A nanobody against the bacillithiol system protein YtxJ

The target was the bacillithiol system protein YtxJ from Robiginitalea.

Target sequence: MKLGSLFKSGRGDKPVFPWKPLNQEEQLEQLLQDSADRPQVVFKHSTRCGISSMMLRRFENIWINEEGADFYYLDLISFRGLSAMIADKSGVRHESPQVLIFENGQVKAVASHSAIGELSL

Starting nanobody, numbered sequentially along the chain: QVQLVESGGGLVQPGGSLRLSCAASGFTLSRADASWVRQAPGEGFEWVSSISTDGRTFDGDSAKGRFTTSRDDAKNTLYLQMSNLQPEDTGVYYCATNYEVDEGDWPESWGQGTQVTVSS

This is the structural model for those sequences.
């Protein structure tokens, strides 16, 4: 490895996707409140799946420049209870992977599996 | 035992067509999200297209306008009809499926792949 370490700043010009980890119940309450002002996007990801990982990467590429929403990442393996709460509060059947968009405290859009790539605000 | 077996690959000239098949056993294919994925030599995996449980199809950028994914429920078989093939479509094509076996757990199954080579 050449020692250009002083110039090492992640990926240089490409920003890291601004995921907020969703791992606490109070975060869910807060994002629902925040959805009155800005769309709140929740990506439920199965960390064991290659296809889920491809859909996550496709989502990141499509949405990287979206500045009008907040983006939450839910690790479905680690936080099954939060997944159940989302289904209860939203009335949307749990699927994996799945993306939900909240506006004004309600689900505006949902997509699961391969359909995730077609979501828009 | 879950098993996916791809077939139909081969050598084709640019502009040509191929139909790939993926025969599934051990589960009902129509209850899974099913995908075609490819890997060019020395590269990572690229998602090509999918068909959902409700029969809707979703295409990656490489597939739009040229590839059609379909499913024959009676034969428990996934298909990829490829047309206007170009050298950059060369690679190993896999079928992969996800279906729920536990809450929040959608295990994957992958086939062995079938080689597609597009060469003039």
């Amino acid at each position: 490895m050449k020692l250009g370490s002083l110039f090492k700043s992640g990926r240089g010009d490409k920003p890291v996707f601004p995921w907020k980890p969703l791992n606490q119940e109070e975060q869910l309450e807060q994002l629902l409140q925040d959805s009155a002002d800005r769309p709140q996007v929740v990506f439920k990801h199965s960390t064991r799946c290659g296809i889920s990982s491809m859909m996550l990467r496709r989502f990141e590429n499509i949405w990287i420049n979206e500045e009008g929403a907040d983006f939450y990442y839910l690790d479905l393996i680690s936080f099954r209870g939060l997944s159940a709460m989302i289904a209860d509060k939203s009335g949307v059947r749990h699927e994996s992977p799945q993306v939900l968009i909240f506006e004004n405290g309600q689900v505006k859009a949902v997509a699961s599996h391969s359909a995730i790539g077609e979501l828009s605000l | 035992q879950v098993q996916l077996v791809e077939s139909g690959g081969g050598l084709v000239q640019p502009g040509g067509s191929l139909r790939l098949s993926c025969a599934a056993s051990g589960f009902t294919l129509s209850r899974a999200d099913a995908s075609w994925v490819r890997q060019a030599p020395g590269e990572g995996f690229e998602w090509v297209s999918s068909i959902s449980t409700d029969g809707r199809t979703f295409d990656g950028d490489s597939a739009k306008g040229r590839f059609t994914t379909s499913r024959d429920d009676a034969k428990n078989t996934l298909y990829l009809q490829m047309s206007n093939l170009q050298p950059e479509d060369t690679g190993v094509y896999y079928c992969a499926t996800n279906y729920e076996v536990d809450e929040g757990d959608w295990p994957e199954s992958w086939g062995q792949g079938t080689q597609v080579t597009v060469s003039s």

All structures and binding outcomes described here were computed, not measured.

In the first step, F58->W + D59->Y in the binder's CDR2, the predicted binding verdict was neutral. F58 had rested against target S114, A115 and E118. Tryptophan covered the same three residues and added a hydrogen bond to E118, while Y59 gave up the aspartate's faint contact with target R58. The site appeared to have room for a larger ring, but the pair brought no net gain, and the starting design remained the incumbent, the best so far.

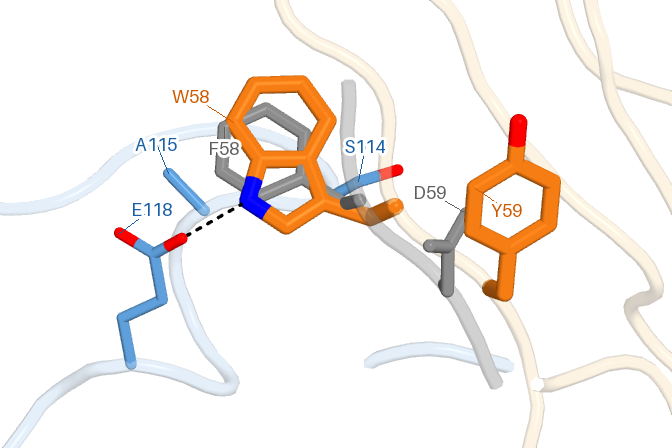
F58->W + D59->Y beside target S114, A115 and E118, with old side chains in gray, new ones in orange and target residues in blue. Only one of the repeated predictions is pictured each time, with dashes for its possible hydrogen bonds; some don't hold up in repeat predictions, and the text doesn't count them.

For S35->D in CDR1, the predicted change in binding was negligible. The serine had only grazed target I51 and S114, whereas the aspartate lay against I51. Elsewhere, binder R56 formed a salt bridge with target E118, and binder W106 reached target E95. The cost of placing a charge beside a hydrophobic side chain may have offset these additions. The incumbent stayed.

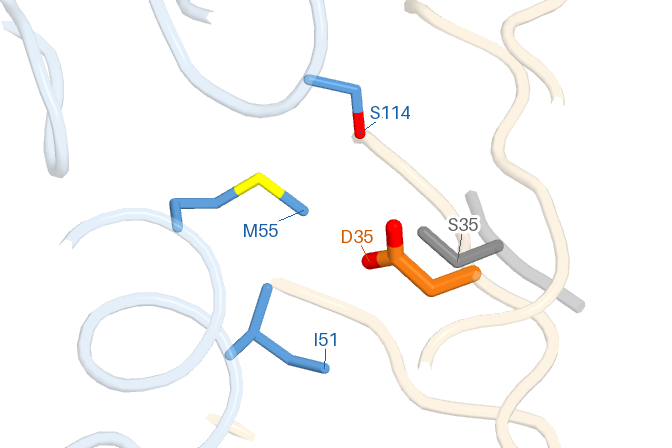
S35->D with target I51, M55 and S114.

F58->Q + D105->M, compared with the incumbent, produced far looser predicted binding. The variant could not be placed on the target with confidence, so its contacts were unknown. D105 in CDR3 had made no lasting contact, which cast suspicion on the exchange of the ring at binder position 58 for a flexible amide, although the two effects could not be separated.

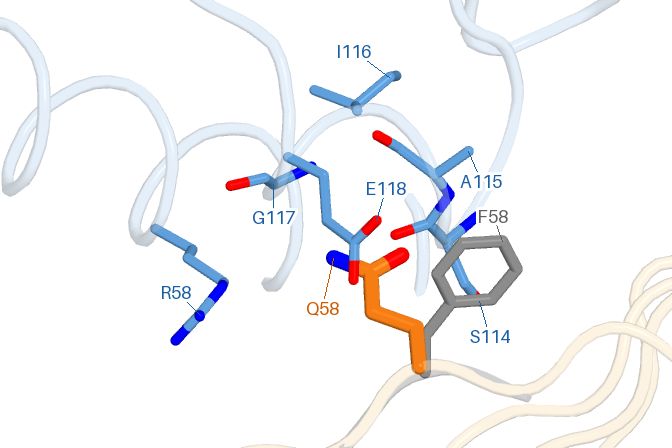
F58->Q, laid onto the earlier design's pose, near target S114, A115 and E118.

Looking at G104->I + E108->G in CDR3, the computed verdict was unfavorable. E108 had lain against target C49, G50 and I51 and hydrogen-bonded to the backbone of the latter two. This is a natural site for a carboxylate, since backbone NH groups at the start of a helix often lack partners. Glycine kept none of these contacts, and the binder shifted. Position 104 traded a light touch on target H94 and S96 for one on C49. Binder N98 gained hydrogen bonds to target H113 and the S96 backbone, but binder W106 left H113. The pair was discarded.

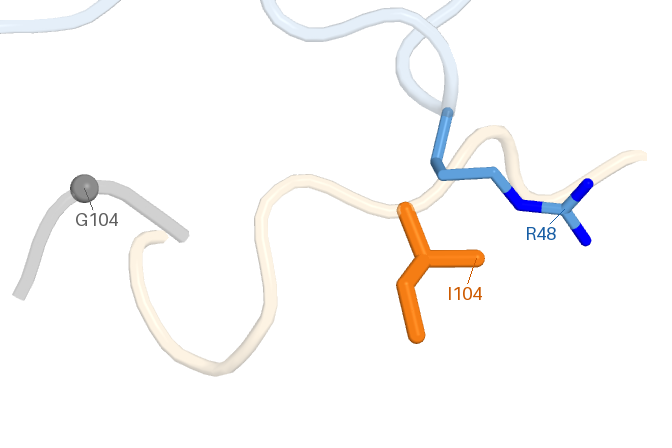
G104->I near target R48, with the old binder laid onto the new pose.

For S50->T + F58->L in CDR2, the predicted change in binding was a large decrease, and no reliable arrangement of the complex emerged. Binder S50 had hydrogen-bonded to target S114, which F58 also touched. Threonine keeps a hydroxyl but adds a methyl group, and leucine is hydrophobic without being flat. Either might have spoiled the fit around S114, and neither was kept.

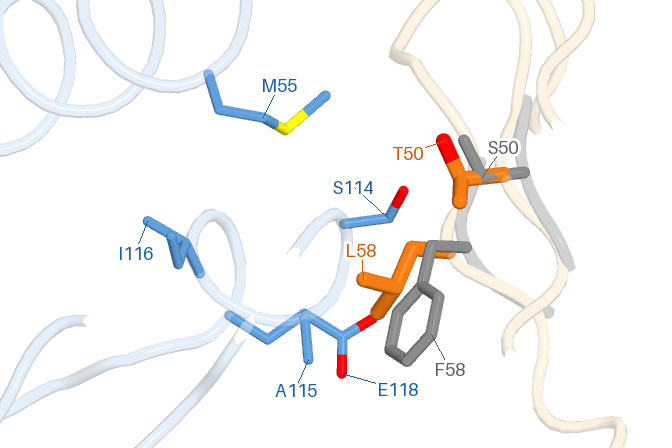
S50->T + F58->L, laid onto the earlier design's pose, near target M55, S114, A115 and E118.

F58->T alone produced looser predicted binding than the incumbent. The threonine touched target E118 and hydrogen-bonded to it, but no longer covered S114 or A115, and a new contact between binder W106 and target E95 did not make up the difference. This step isolated position 58 and suggested that covering the patch mattered more than bonding to one of its residues.

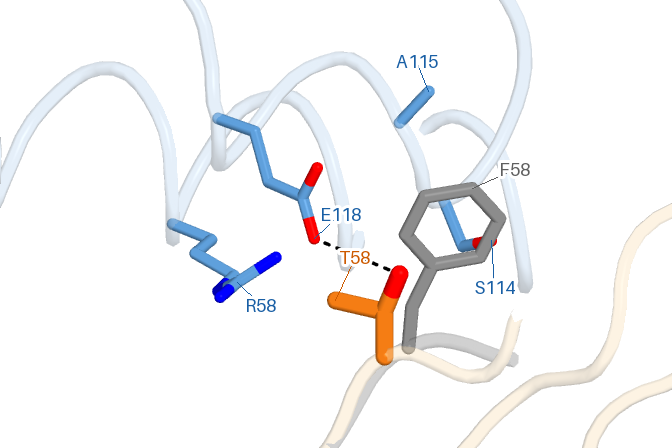
F58->T with target R58, S114, A115 and E118.

With G104->A + E108->L, the modelled verdict was strongly unfavorable. A leucine side chain cannot accept hydrogen bonds, and L108 merely brushed target R48 and G50, while A104 brushed target R80. The binder again moved, drawing its W106 away from target H113 and its framework W110 away from target M54. Loss of the glutamate's hold on the backbone was a plausible cause, although replacing G104 could also have restricted the loop.

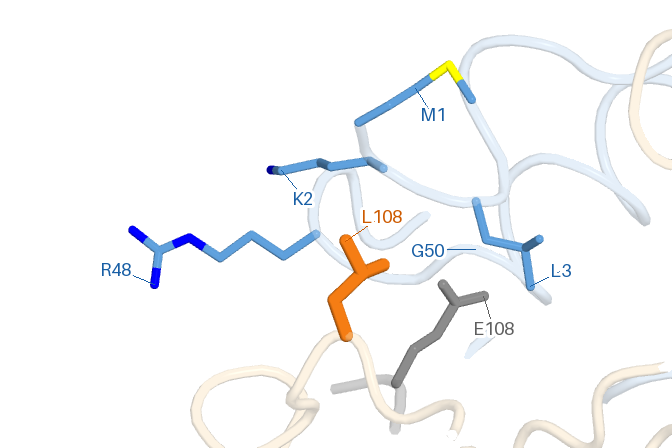
E108->L near target R48 and G50, with the old binder laid onto the new pose.

For F58->H, the expected change in binding was essentially none. Histidine lay on target S114, A115 and E118, as phenylalanine and tryptophan had. Because it is much more polar than phenylalanine, the result suggested that this surface called for a flat ring more than for hydrophobicity itself. The incumbent kept F58.

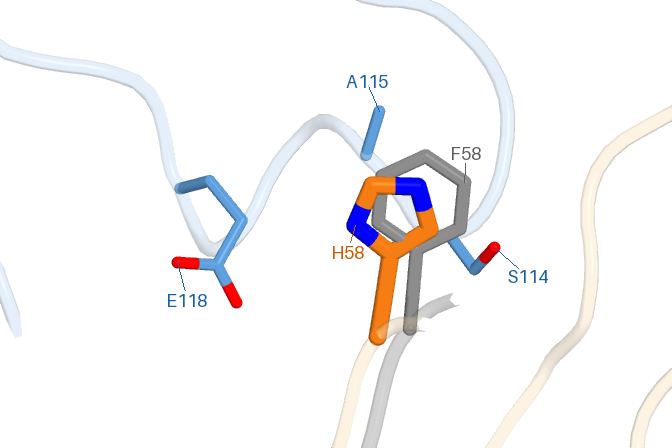
F58->H against target S114, A115 and E118.

E100->R + G104->D in CDR3, compared with the incumbent, produced tighter predicted binding. E100 had formed a salt bridge with target R93. The arginine brought a like charge close to R93, yet lay against it and hydrogen-bonded to the backbone of target H94, while binder E103 took over the salt bridge. Arginines can stack when a nearby carboxylate tempers their repulsion, which may have happened here. D104 moved from the glycine's marginal contacts to lie against target R80, with a backbone hydrogen bond. Neither change could be credited alone, and both passed into the new incumbent.

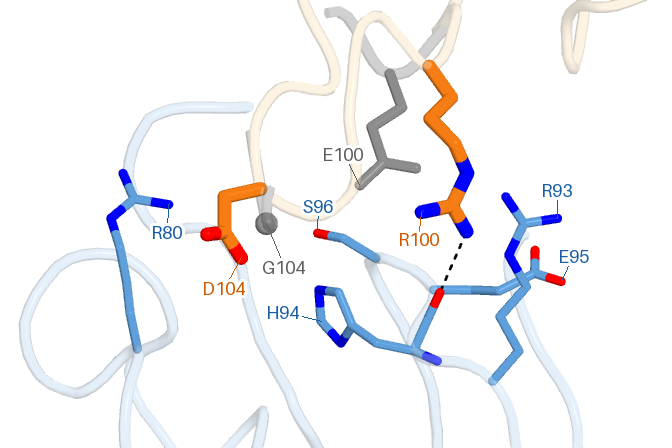
E100->R + G104->D among target R80, R93, H94, E95 and S96.

Looking at R100->Y, the predicted verdict was unfavorable. The tyrosine made no stable contact with the target, so the packing on R93 and the bond to the H94 backbone disappeared, as did the salt bridge from binder E103 to R93. New contacts from binder F45 and E46 to target L6 and K8 did not compensate. The arginine, which was retained, appeared to support a small polar network that a ring could not.

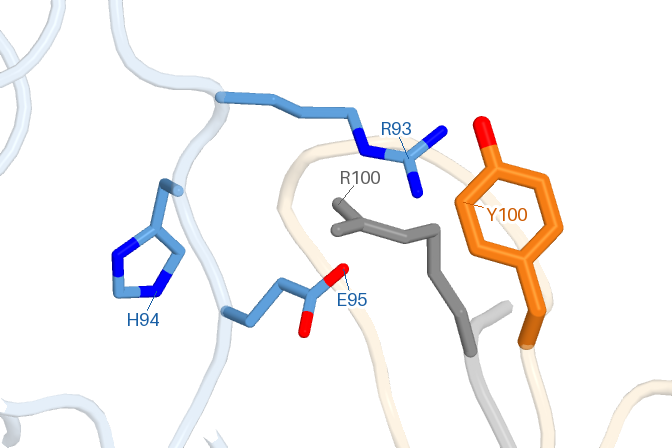
R100->Y near target R93, H94 and E95.

For D33->Y + R56->V, the computed change in binding was an increase. D33 in CDR1 had touched and hydrogen-bonded to target H113. The longer tyrosine still lay on H113 but also reached target E95, hydrogen-bonding to it, which suits a hydroxyl better than a second acid. In CDR2, R56 had scarcely met target A115, and the valine made no lasting contact. Binder N98 now packed against H113 and bonded to it as binder W106 withdrew, and binder R100 gained a salt bridge with E95. The contacts pointed to the tyrosine, but it was not tested alone. Both changes were carried forward.

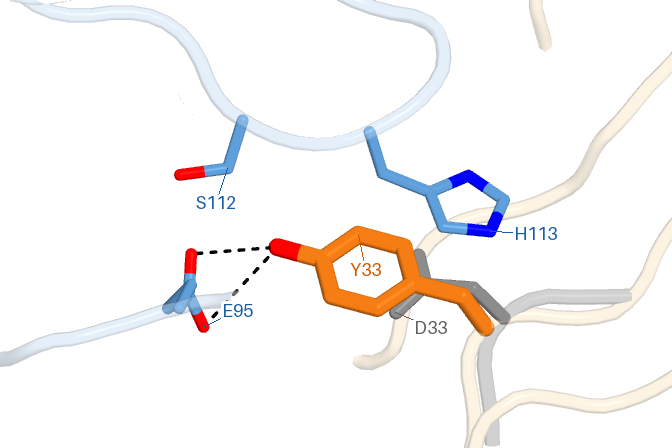
D33->Y with target E95, S112 and H113.

F58->N + E108->S produced far looser predicted binding than the incumbent, with no trustworthy model of the complex. The pair removed both the ring over target S114, A115 and E118 and the carboxylate at the backbone of target G50 and I51. Small polar side chains probably lacked the breadth for one site and the reach for the other, though their shares of the loss were unknown.

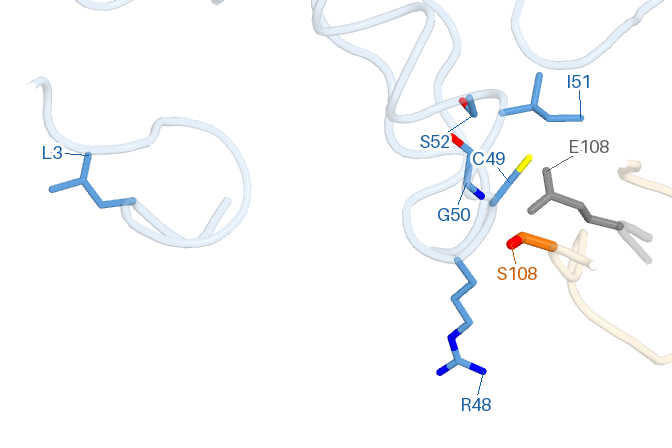
E108->S near target C49, G50, I51 and S52.

With P107->S in CDR3, the modelled verdict was favorable. Neither proline nor serine made steady contact with the target, so direct interactions did not explain the gain. Elsewhere in the loop, N98 came to rest on target I51 and E103 on target R93. Releasing proline's backbone constraint may have let the loop settle more closely. This variant became the incumbent.

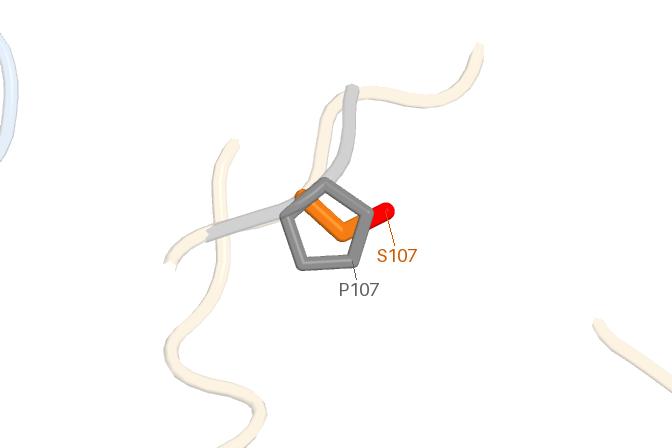
P107->S, with no target residue close enough to be drawn.

For E103->T + E108->Y, the predicted change in binding was a steep decrease, and the binder's position became uncertain. Two CDR3 carboxylates were lost together, one paired with target R93 and the other bonded to the backbone of target G50 and I51. Threonine has no charge to offer R93, and tyrosine was probably a poor fit against that backbone. The incumbent kept both glutamates.

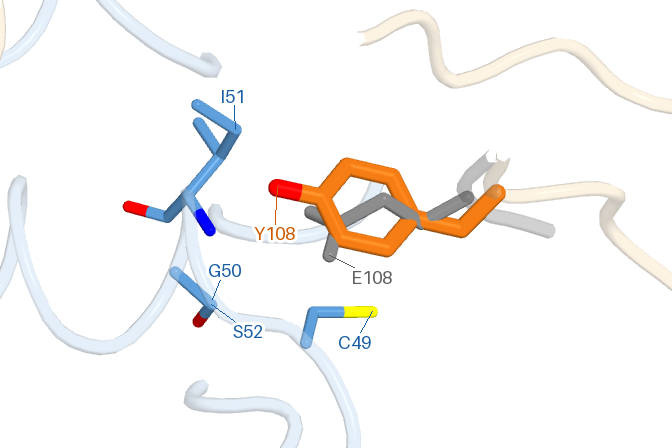
E108->Y, laid onto the earlier design's pose, near target C49, G50, I51 and S52.

S35->P + N98->D, compared with the incumbent, produced much looser predicted binding. Both new residues touched target I51, but D98 lost the asparagine's packing and hydrogen bond with target H113. Binder Y33 picked up contacts with target I51 and S114, while binder F45 left target M54 and binder R100 and E103 no longer packed on R93. Proline may have distorted the local backbone, or the aspartate, lacking an amide donor, may have suited H113 poorly. The pair was dropped.

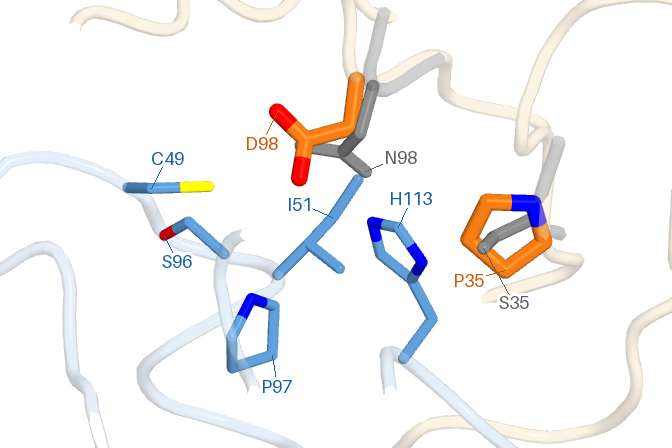
S35->P + N98->D near target C49, I51, S96 and H113.

Looking at N98->G, the computed verdict was unfavorable. Without a side chain, the position lost its contacts with target I51 and H113, including the hydrogen bond to the histidine. This single change supported the view that the asparagine served as a bridge between the two, and N98 was kept.

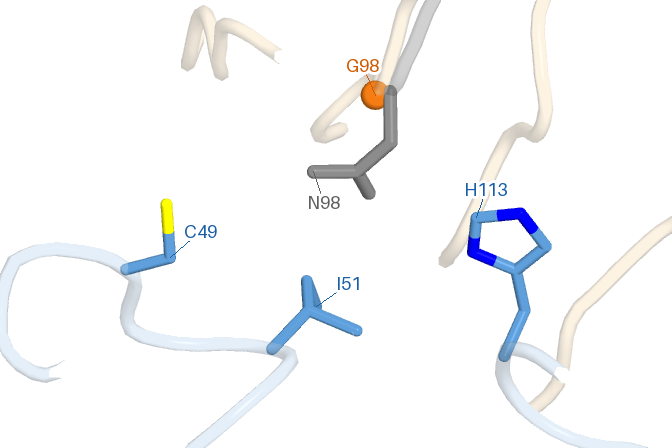
N98->G near target C49, I51 and H113.

The best design overall therefore carried D33->Y + R56->V + E100->R + G104->D + P107->S. It was predicted to bind far better than the starting nanobody, and its interface was modelled with confidence.

Final sequence: QVQLVESGGGLVQPGGSLRLSCAASGFTLSRAYASWVRQAPGEGFEWVSSISTDGVTFDGDSAKGRFTTSRDDAKNTLYLQMSNLQPEDTGVYYCATNYRVDEDDWSESWGQGTQVTVSS

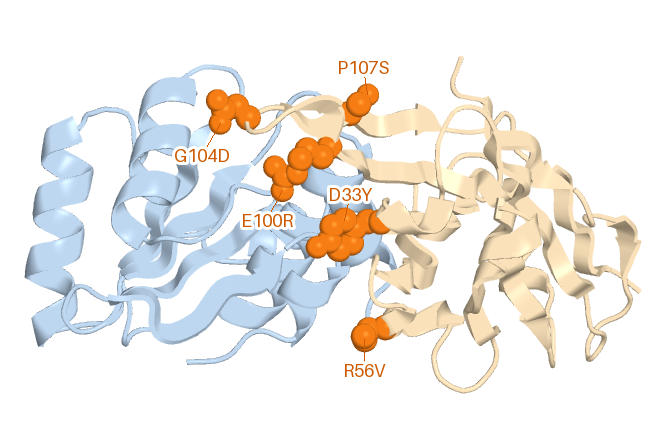
The final complex, with the target in pale blue, the binder in pale orange and the side chains that differ from the start as orange spheres.

Taken together, the predictions favored a flat aromatic ring at binder position 58, over target S114, A115 and E118, and a glutamate at 108, against the backbone of target G50 and I51. Every variant lacking either fared worse, although E108 was never changed alone. They also favored a polar network, with binder Y33 spanning target E95 and H113, N98 bridging target I51 and H113, R100 meeting target R93, H94 and E95, and E103 pairing with R93. Serine was preferred to proline at 107. In the final model, it was binder D105 rather than D104 that engaged target R80, through a salt bridge, and binder W106 lay on target E95 and S96. The hydrophobic framework residues V37, F45, W47 and W110 covered target M54, and binder A96 met target I51, though none of these was varied.

The predictions argued against non-aromatic residues at binder position 58, loss of the carboxylate at 108, tyrosine at 100, glycine at 98, and proline at 35 combined with aspartate at 98. An extra hydrogen bond or salt bridge was not in itself enough to improve predicted binding.